Target, 50S ribosomal protein L22 from Candidatus Tremblaya phenacola: MNTKVIYRCIQMSAQKVRSLSRGLNNVSASKATDILSFHKRKAACLLKRLIQSAVQNIVYIHSTNVTNLKIKAINVDKASSRLKPSPRAKGRVNYLEKQSCHVSIIIEVS

Starting antibody Fv: VH: QVQLLESGAVLARPGTSVKISCKASGFTLTNGFFHWVKQRPGQGLEWIGGNHIEYDKKMYDPKFQGRVTITADTSTSTVFMELSSLRSEDTAVYYCARDDPPPEEYWGQGTLVTVSS VL: DIQMTQSPSSLSASVGDRVTITCKASQDLSSFLSWYQQKPEKAPKSLIYYADDLMDGVPSRFSGSGSGTDYTLTISSLQPEDFATYYCLQFYRGVWTFGGGTKVEIK

The modelled site was largely helical, running from Leu46 to Ile61 and into the loop bearing Thr64, Asn65 and Val66. Numbering is sequential along each chain; antibody residues are marked VH or VL, and unmarked residues belong to the target. All structures were computed, and each mutant's effect was inferred from the predicted interface rather than measured. Each mutant was built on and compared with the template, the best design up to that point, initially the starting Fv.

The VH E54K/E104D, VL R93S mutant was predicted to bind less well. VL Arg93 had lain against Val59 and Thr64 and hydrogen-bonded to Asn65 and the Thr64 backbone, whereas serine only grazed Val59. The salt bridge from VL Asp56 to Arg49 also disappeared. Neither VH position made steady contact before or after, although their effects could not be separated.

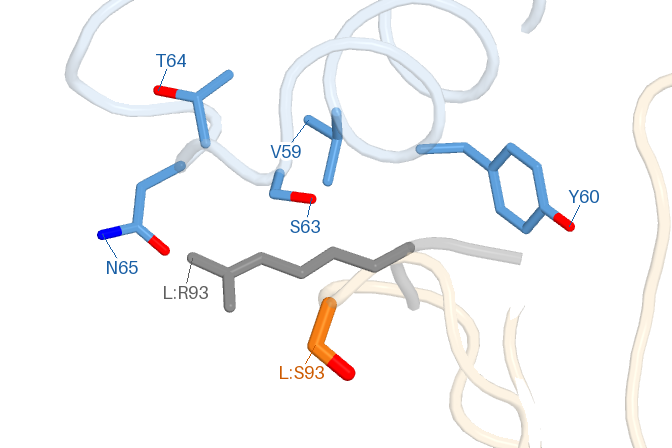
VL R93S near Val59, Thr64 and Asn65, with the old side chain gray, the new one orange and target residues blue. In every panel, a dashed line is a polar contact in that particular model; some don't hold up in repeat predictions, and the text doesn't count them.

With VH H52V and VL D53S/R93S, predicted affinity fell sharply. No reliable binding mode emerged. The substitutions removed the VH His52 ring from Tyr60, the VL Asp53 carboxylate from its salt bridge with Arg49, and the arginine from the target loop; any of these could have contributed.

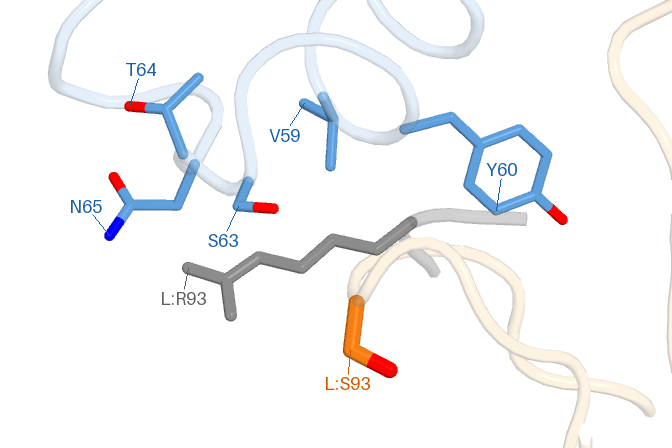
VL R93S beside Val59, Tyr60, Thr64 and Asn65.

VL R93N alone compromised predicted affinity. Asparagine can form hydrogen bonds, but it was apparently too short to reproduce those of arginine and merely brushed Val59 and Tyr60. Gln56 also lost its hydrogen bonds to VH Asp99 and VL Tyr50.

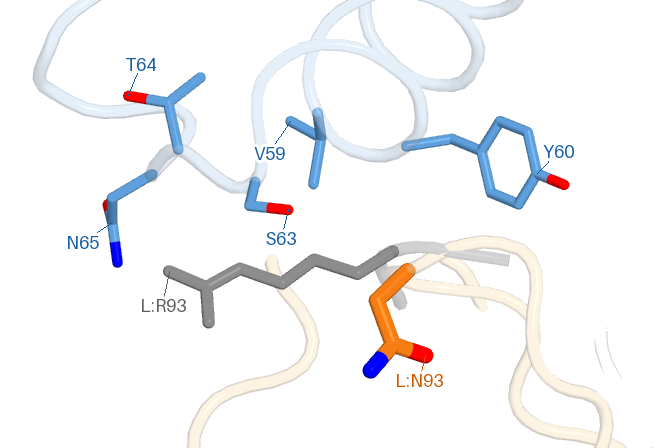
VL R93N with Val59, Tyr60, Thr64 and Asn65.

The VH F33Y, VL M55Q/R93D mutant was expected to be much less able to bind. It could not be placed on the target with confidence. VH Phe33 had rested against Gln56, Asn57 and Tyr60, where an added hydroxyl may have been crowded, while VL Met55 had no steady contact. The shortening and charge reversal at VL position 93 were another possible cause.

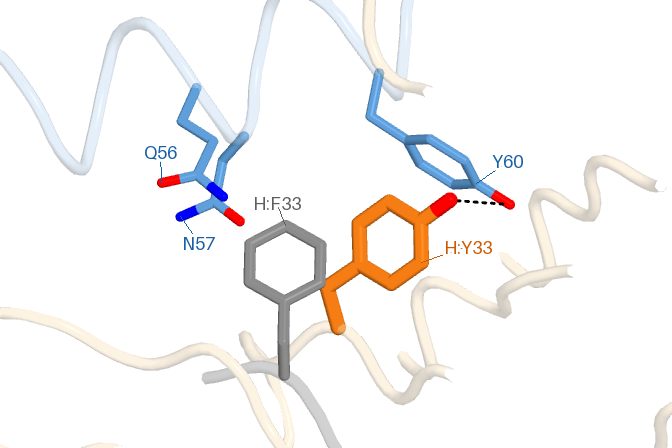
VH F33Y near Gln56, Asn57 and Tyr60.

As a result of VL Y50Q, modelled affinity decreased greatly. The tyrosine had lain against Gln52 and hydrogen-bonded to Gln56 and the backbone of Gln52 and Ser53. Glutamine yielded no dependable complex, suggesting that a flexible amide could not replace a rigid ring bearing a hydroxyl.

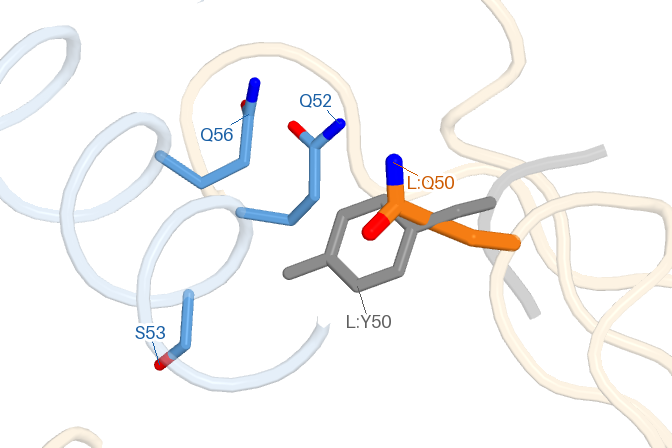
VL Y50Q beside Gln52, Ser53 and Gln56.

VL Y92I weakened predicted binding. The tyrosine's hydrogen bond to Asn65 was lost, and isoleucine found no steady partner. In this orientation, the aliphatic side chain seemed to offer nothing in exchange.

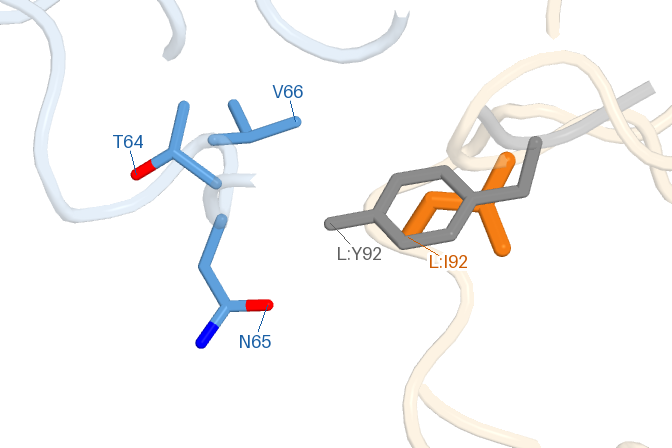
VL Y92I with Thr64, Asn65 and Val66.

The VH P103S, VL D56Y/F91M mutant was predicted to bind far less well. Arg49 lost both its salt bridge with VL Asp56 and most of the contact that VH Pro103 had supplied. VL Met91 still lay against Gln56, as phenylalanine had, but VH Asp99 and VL Phe32 lost their contacts with that residue. New hydrogen bonds to Asn57 and Tyr60 evidently did not compensate.

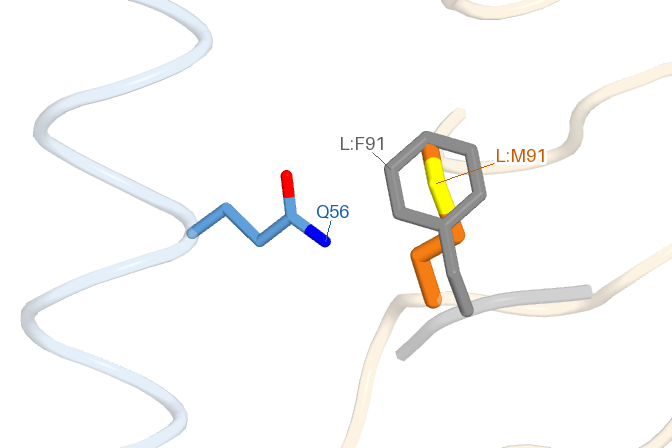
VL F91M next to Gln56.

With VL R93T, computed affinity dropped steeply. Threonine made only glancing contact with Val59 and Tyr60, and the hydrogen bonds from VL Tyr92 to Asn65 and VL Tyr50 to Gln56 vanished along with those of the arginine. As with asparagine, insufficient reach was a likely cause.

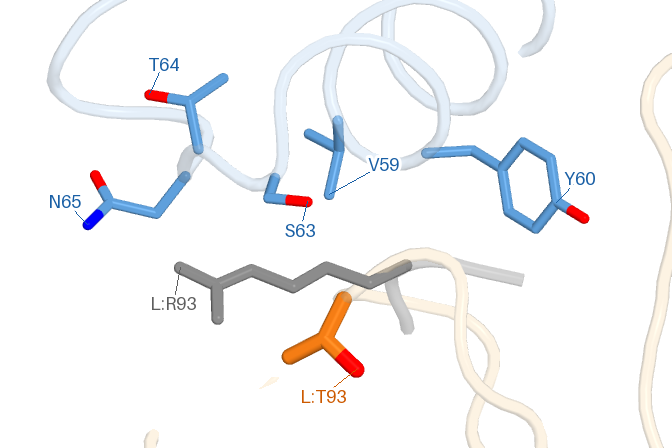
VL R93T near Val59, Tyr60, Thr64 and Asn65.

VL Y92D severely compromised predicted affinity. The model settled on no clear binding mode. Aspartate may have been too short to preserve the hydrogen bond to Asn65, and its charge would be costly to bury near Val66.

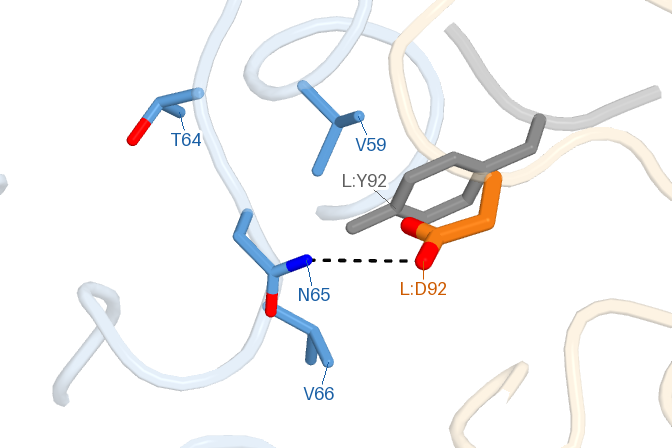
VL Y92D beside Val59, Thr64, Asn65 and Val66.

The VH K58T/P103G, VL R93S mutant was expected to bind much more weakly. The slight contact of VH Lys58 with Tyr60 and the packing of VH Pro103 against Arg49 both disappeared, and VL Ser93 only skimmed Val59 and Thr64. VH Lys57 also lost hydrogen bonds to Tyr60. Glycine may additionally have loosened the proline-rich CDR-H3.

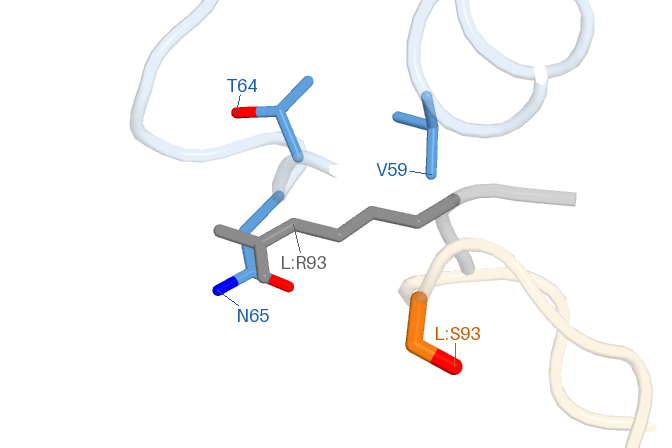
VL R93S with Val59, Thr64 and Asn65, the old binder laid onto the new pose.

Following VH K57N and VL Y50A/F91Y, predicted affinity decreased markedly. No credible complex was obtained. VH Lys57 had reached the backbone of Tyr60 and Ile61, and VL Tyr50 and VL Phe91 had both engaged Gln56. Losing the VL Tyr50 ring might have sufficed, given the glutamine result, but it was not isolated here.

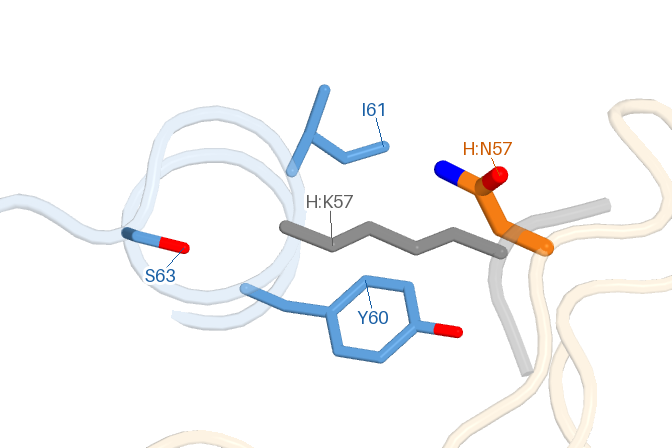
VH K57N near Tyr60, Ile61 and Ser63, the mutant laid onto the template's pose.

VL G94L greatly reduced modelled affinity. Glycine had scarcely met Tyr60, whereas leucine pressed against Gln56 and Tyr60. However, hydrogen bonds from VH Lys57 to Tyr60 and from VH Asp99 to Gln56 were lost, suggesting that the added bulk displaced more useful interactions.

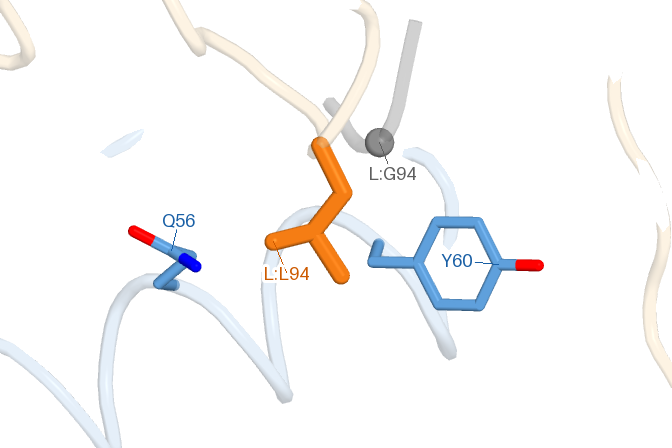
VL G94L beside Gln56 and Tyr60.

The VL S30V mutant was predicted to be less able to bind. Serine and valine both lay against Val66, so the contacts did not explain the decline.

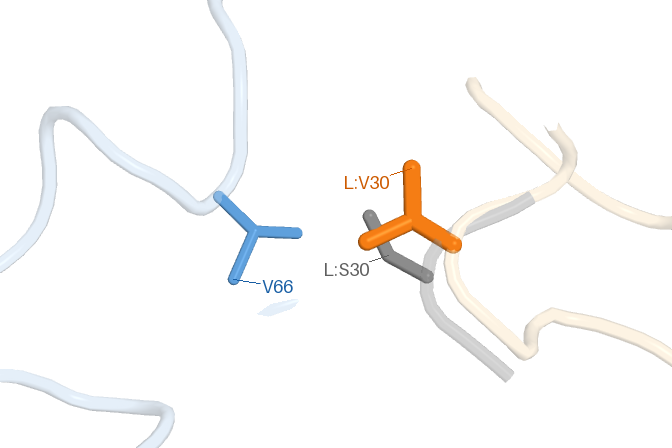
VL S30V next to Val66.

As a result of VH Y55F/P103E and VL Y92V, predicted affinity increased, and this mutant became the template. The Fv shifted on the target. VL Val92 gave up the tyrosine's hydrogen bond to Asn65 but nestled against Val66, and the two valines formed a backbone-to-backbone hydrogen bond. VH Phe55 kept the contact with Ile61 and added Thr3, while VH Glu103 made only marginal contact with Arg49, against which the proline had rested.

In the new orientation, the backbones of VH Gly50 and VH Asn51 hydrogen-bonded to Tyr60, and VH Asp99 traded Gln56 for a salt bridge with Arg49. VL Arg93 retained only faint contacts. No single substitution could be credited with the gain.

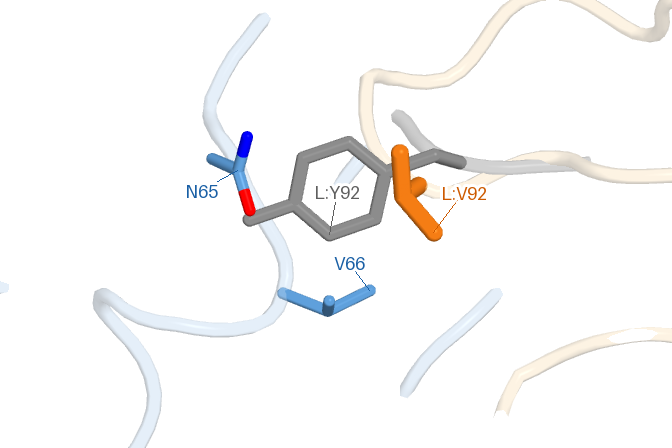
VL Y92V with Asn65 and Val66, the old binder laid onto the new pose.

On this template, VH H35R/D99Y with VL Y49F strongly compromised predicted affinity. VH Tyr99 lay against Gln56 but could not replace the aspartate's salt bridge with Arg49. VL Tyr49 had covered Lys48, Arg49 and Gln52, whereas phenylalanine only grazed Gln52 and Gln56. VH Arg35 lost the histidine's slight contact with Gln56. Weaker engagement of Arg49 was a plausible cause.

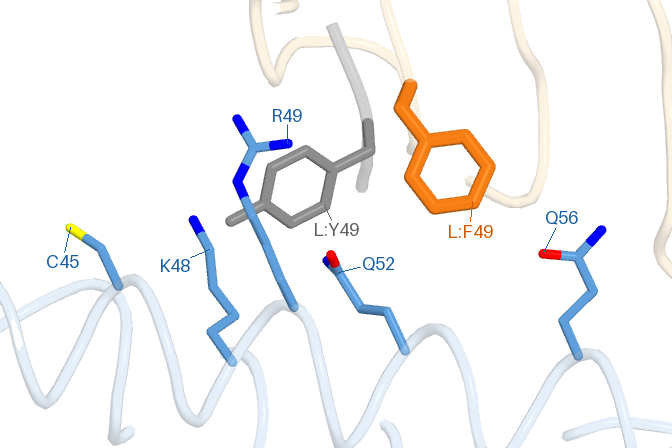
VL Y49F near Lys48, Arg49, Gln52 and Gln56.

The VH F55E, VL M55A/V92Y mutant was expected to bind far more poorly. Its position on the target was unresolved. A carboxylate replaced the ring that had met Thr3 and Ile61, and alanine removed the methionine that now rested on Arg49. The restored tyrosine may also have been too large for the close approach to Val66.

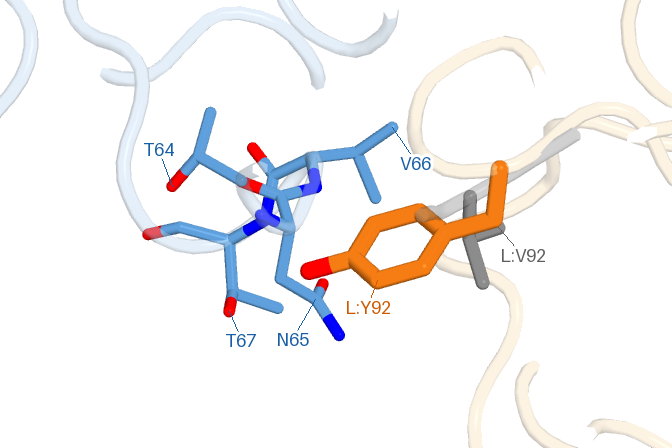
VL V92Y beside Thr64, Asn65, Val66 and Thr67, the mutant laid onto the template's pose.

With VH F33R/G50A and VL R93T, computed affinity fell substantially. Locally, the changes looked reasonable: VH Arg33 kept the contacts with Gln56 and Tyr60 and hydrogen-bonded to Asn57, VH Ala50 kept its backbone bond to Tyr60, and VL Thr93 lay against Asn65. But the Fv moved, drawing VH His52 off Asn57 and Ile61, and VH Phe55 off Thr3. Crowding near Tyr60 may have been responsible.

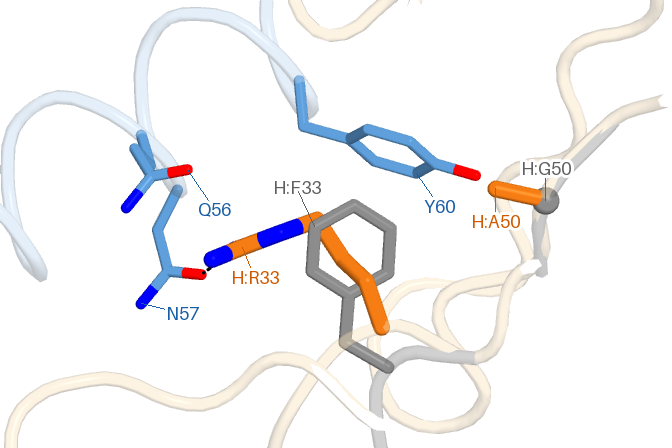
VH F33R/G50A with Gln56, Asn57 and Tyr60, the old binder laid onto the new pose.

VH F33T greatly boosted predicted affinity and was carried forward. Phenylalanine had only leaned on Gln56, Asn57 and Tyr60; threonine hydrogen-bonded to Asn57 through both side chain and backbone while staying against Tyr60. VH His52 released Asn57, but new contacts formed from VH His35 to Tyr60, VH Lys57 to Ile61 and VH Pro102 to Leu50. A small polar residue probably satisfied the Asn57 amide while letting its neighbours settle closer.

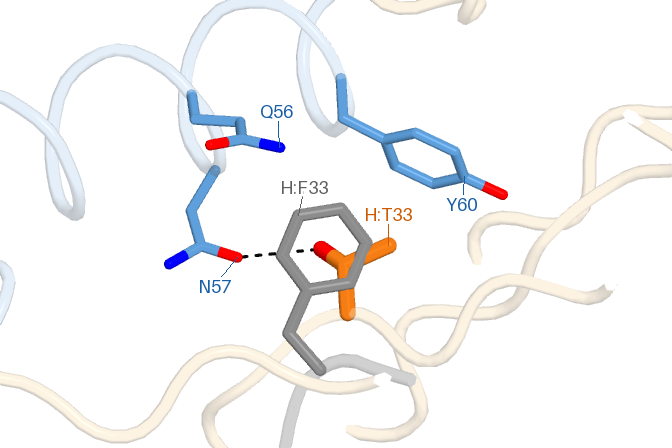
VH F33T near Gln56, Asn57 and Tyr60.

The best design overall combined VH F33T/Y55F/P103E with VL Y92V. It had a confidently modelled interface and was predicted to bind far better than the starting Fv.

Final Fv: VH: QVQLLESGAVLARPGTSVKISCKASGFTLTNGTFHWVKQRPGQGLEWIGGNHIEFDKKMYDPKFQGRVTITADTSTSTVFMELSSLRSEDTAVYYCARDDPPEEEYWGQGTLVTVSS VL: DIQMTQSPSSLSASVGDRVTITCKASQDLSSFLSWYQQKPEKAPKSLIYYADDLMDGVPSRFSGSGSGTDYTLTISSLQPEDFATYYCLQFVRGVWTFGGGTKVEIK

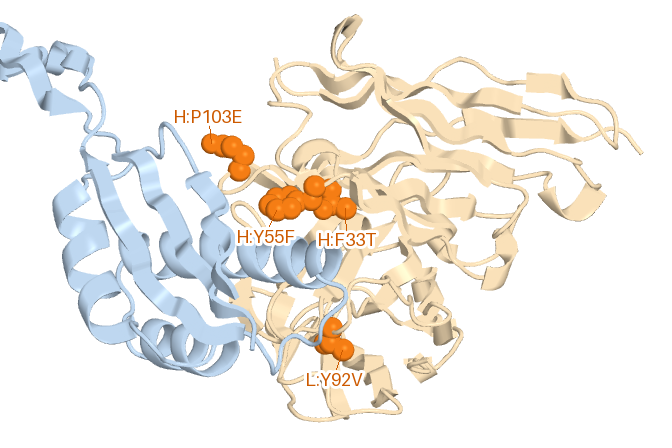
The final complex, with the target pale blue, the Fv pale orange and the side chains that differ from the start shown as orange spheres.

Overall, the predictions favored close enclosure of Asn57, Tyr60 and Ile61. This involved a small hydrogen-bonding residue at VH position 33, backbone bonds to Tyr60 from VH Gly50, Asn51, Lys57 and Met59, and the rings of VH His52 and Phe55 against Ile61. Further along the helix, VH Pro101 and Pro102 provided nonpolar cover for Leu46 and Leu50. The basic Arg49 and Lys48 paired with the acidic VH Asp99 and VL Asp53, respectively, with VL Tyr49 and Met55 alongside Arg49.

The predictions also favored tyrosine at VL position 50, which finally hydrogen-bonded to Ser30 and Asp34, and the shifted orientation accommodated a compact hydrophobic residue at VL position 92 against Val66. They disfavored bulk at VL Gly94, aspartate at VL position 92 and, at least in the starting orientation, shortening VL Arg93. Larger residues at VH position 33 and loss of the carboxylate facing Arg49 also accompanied weaker predicted binding, though only in combination with other substitutions.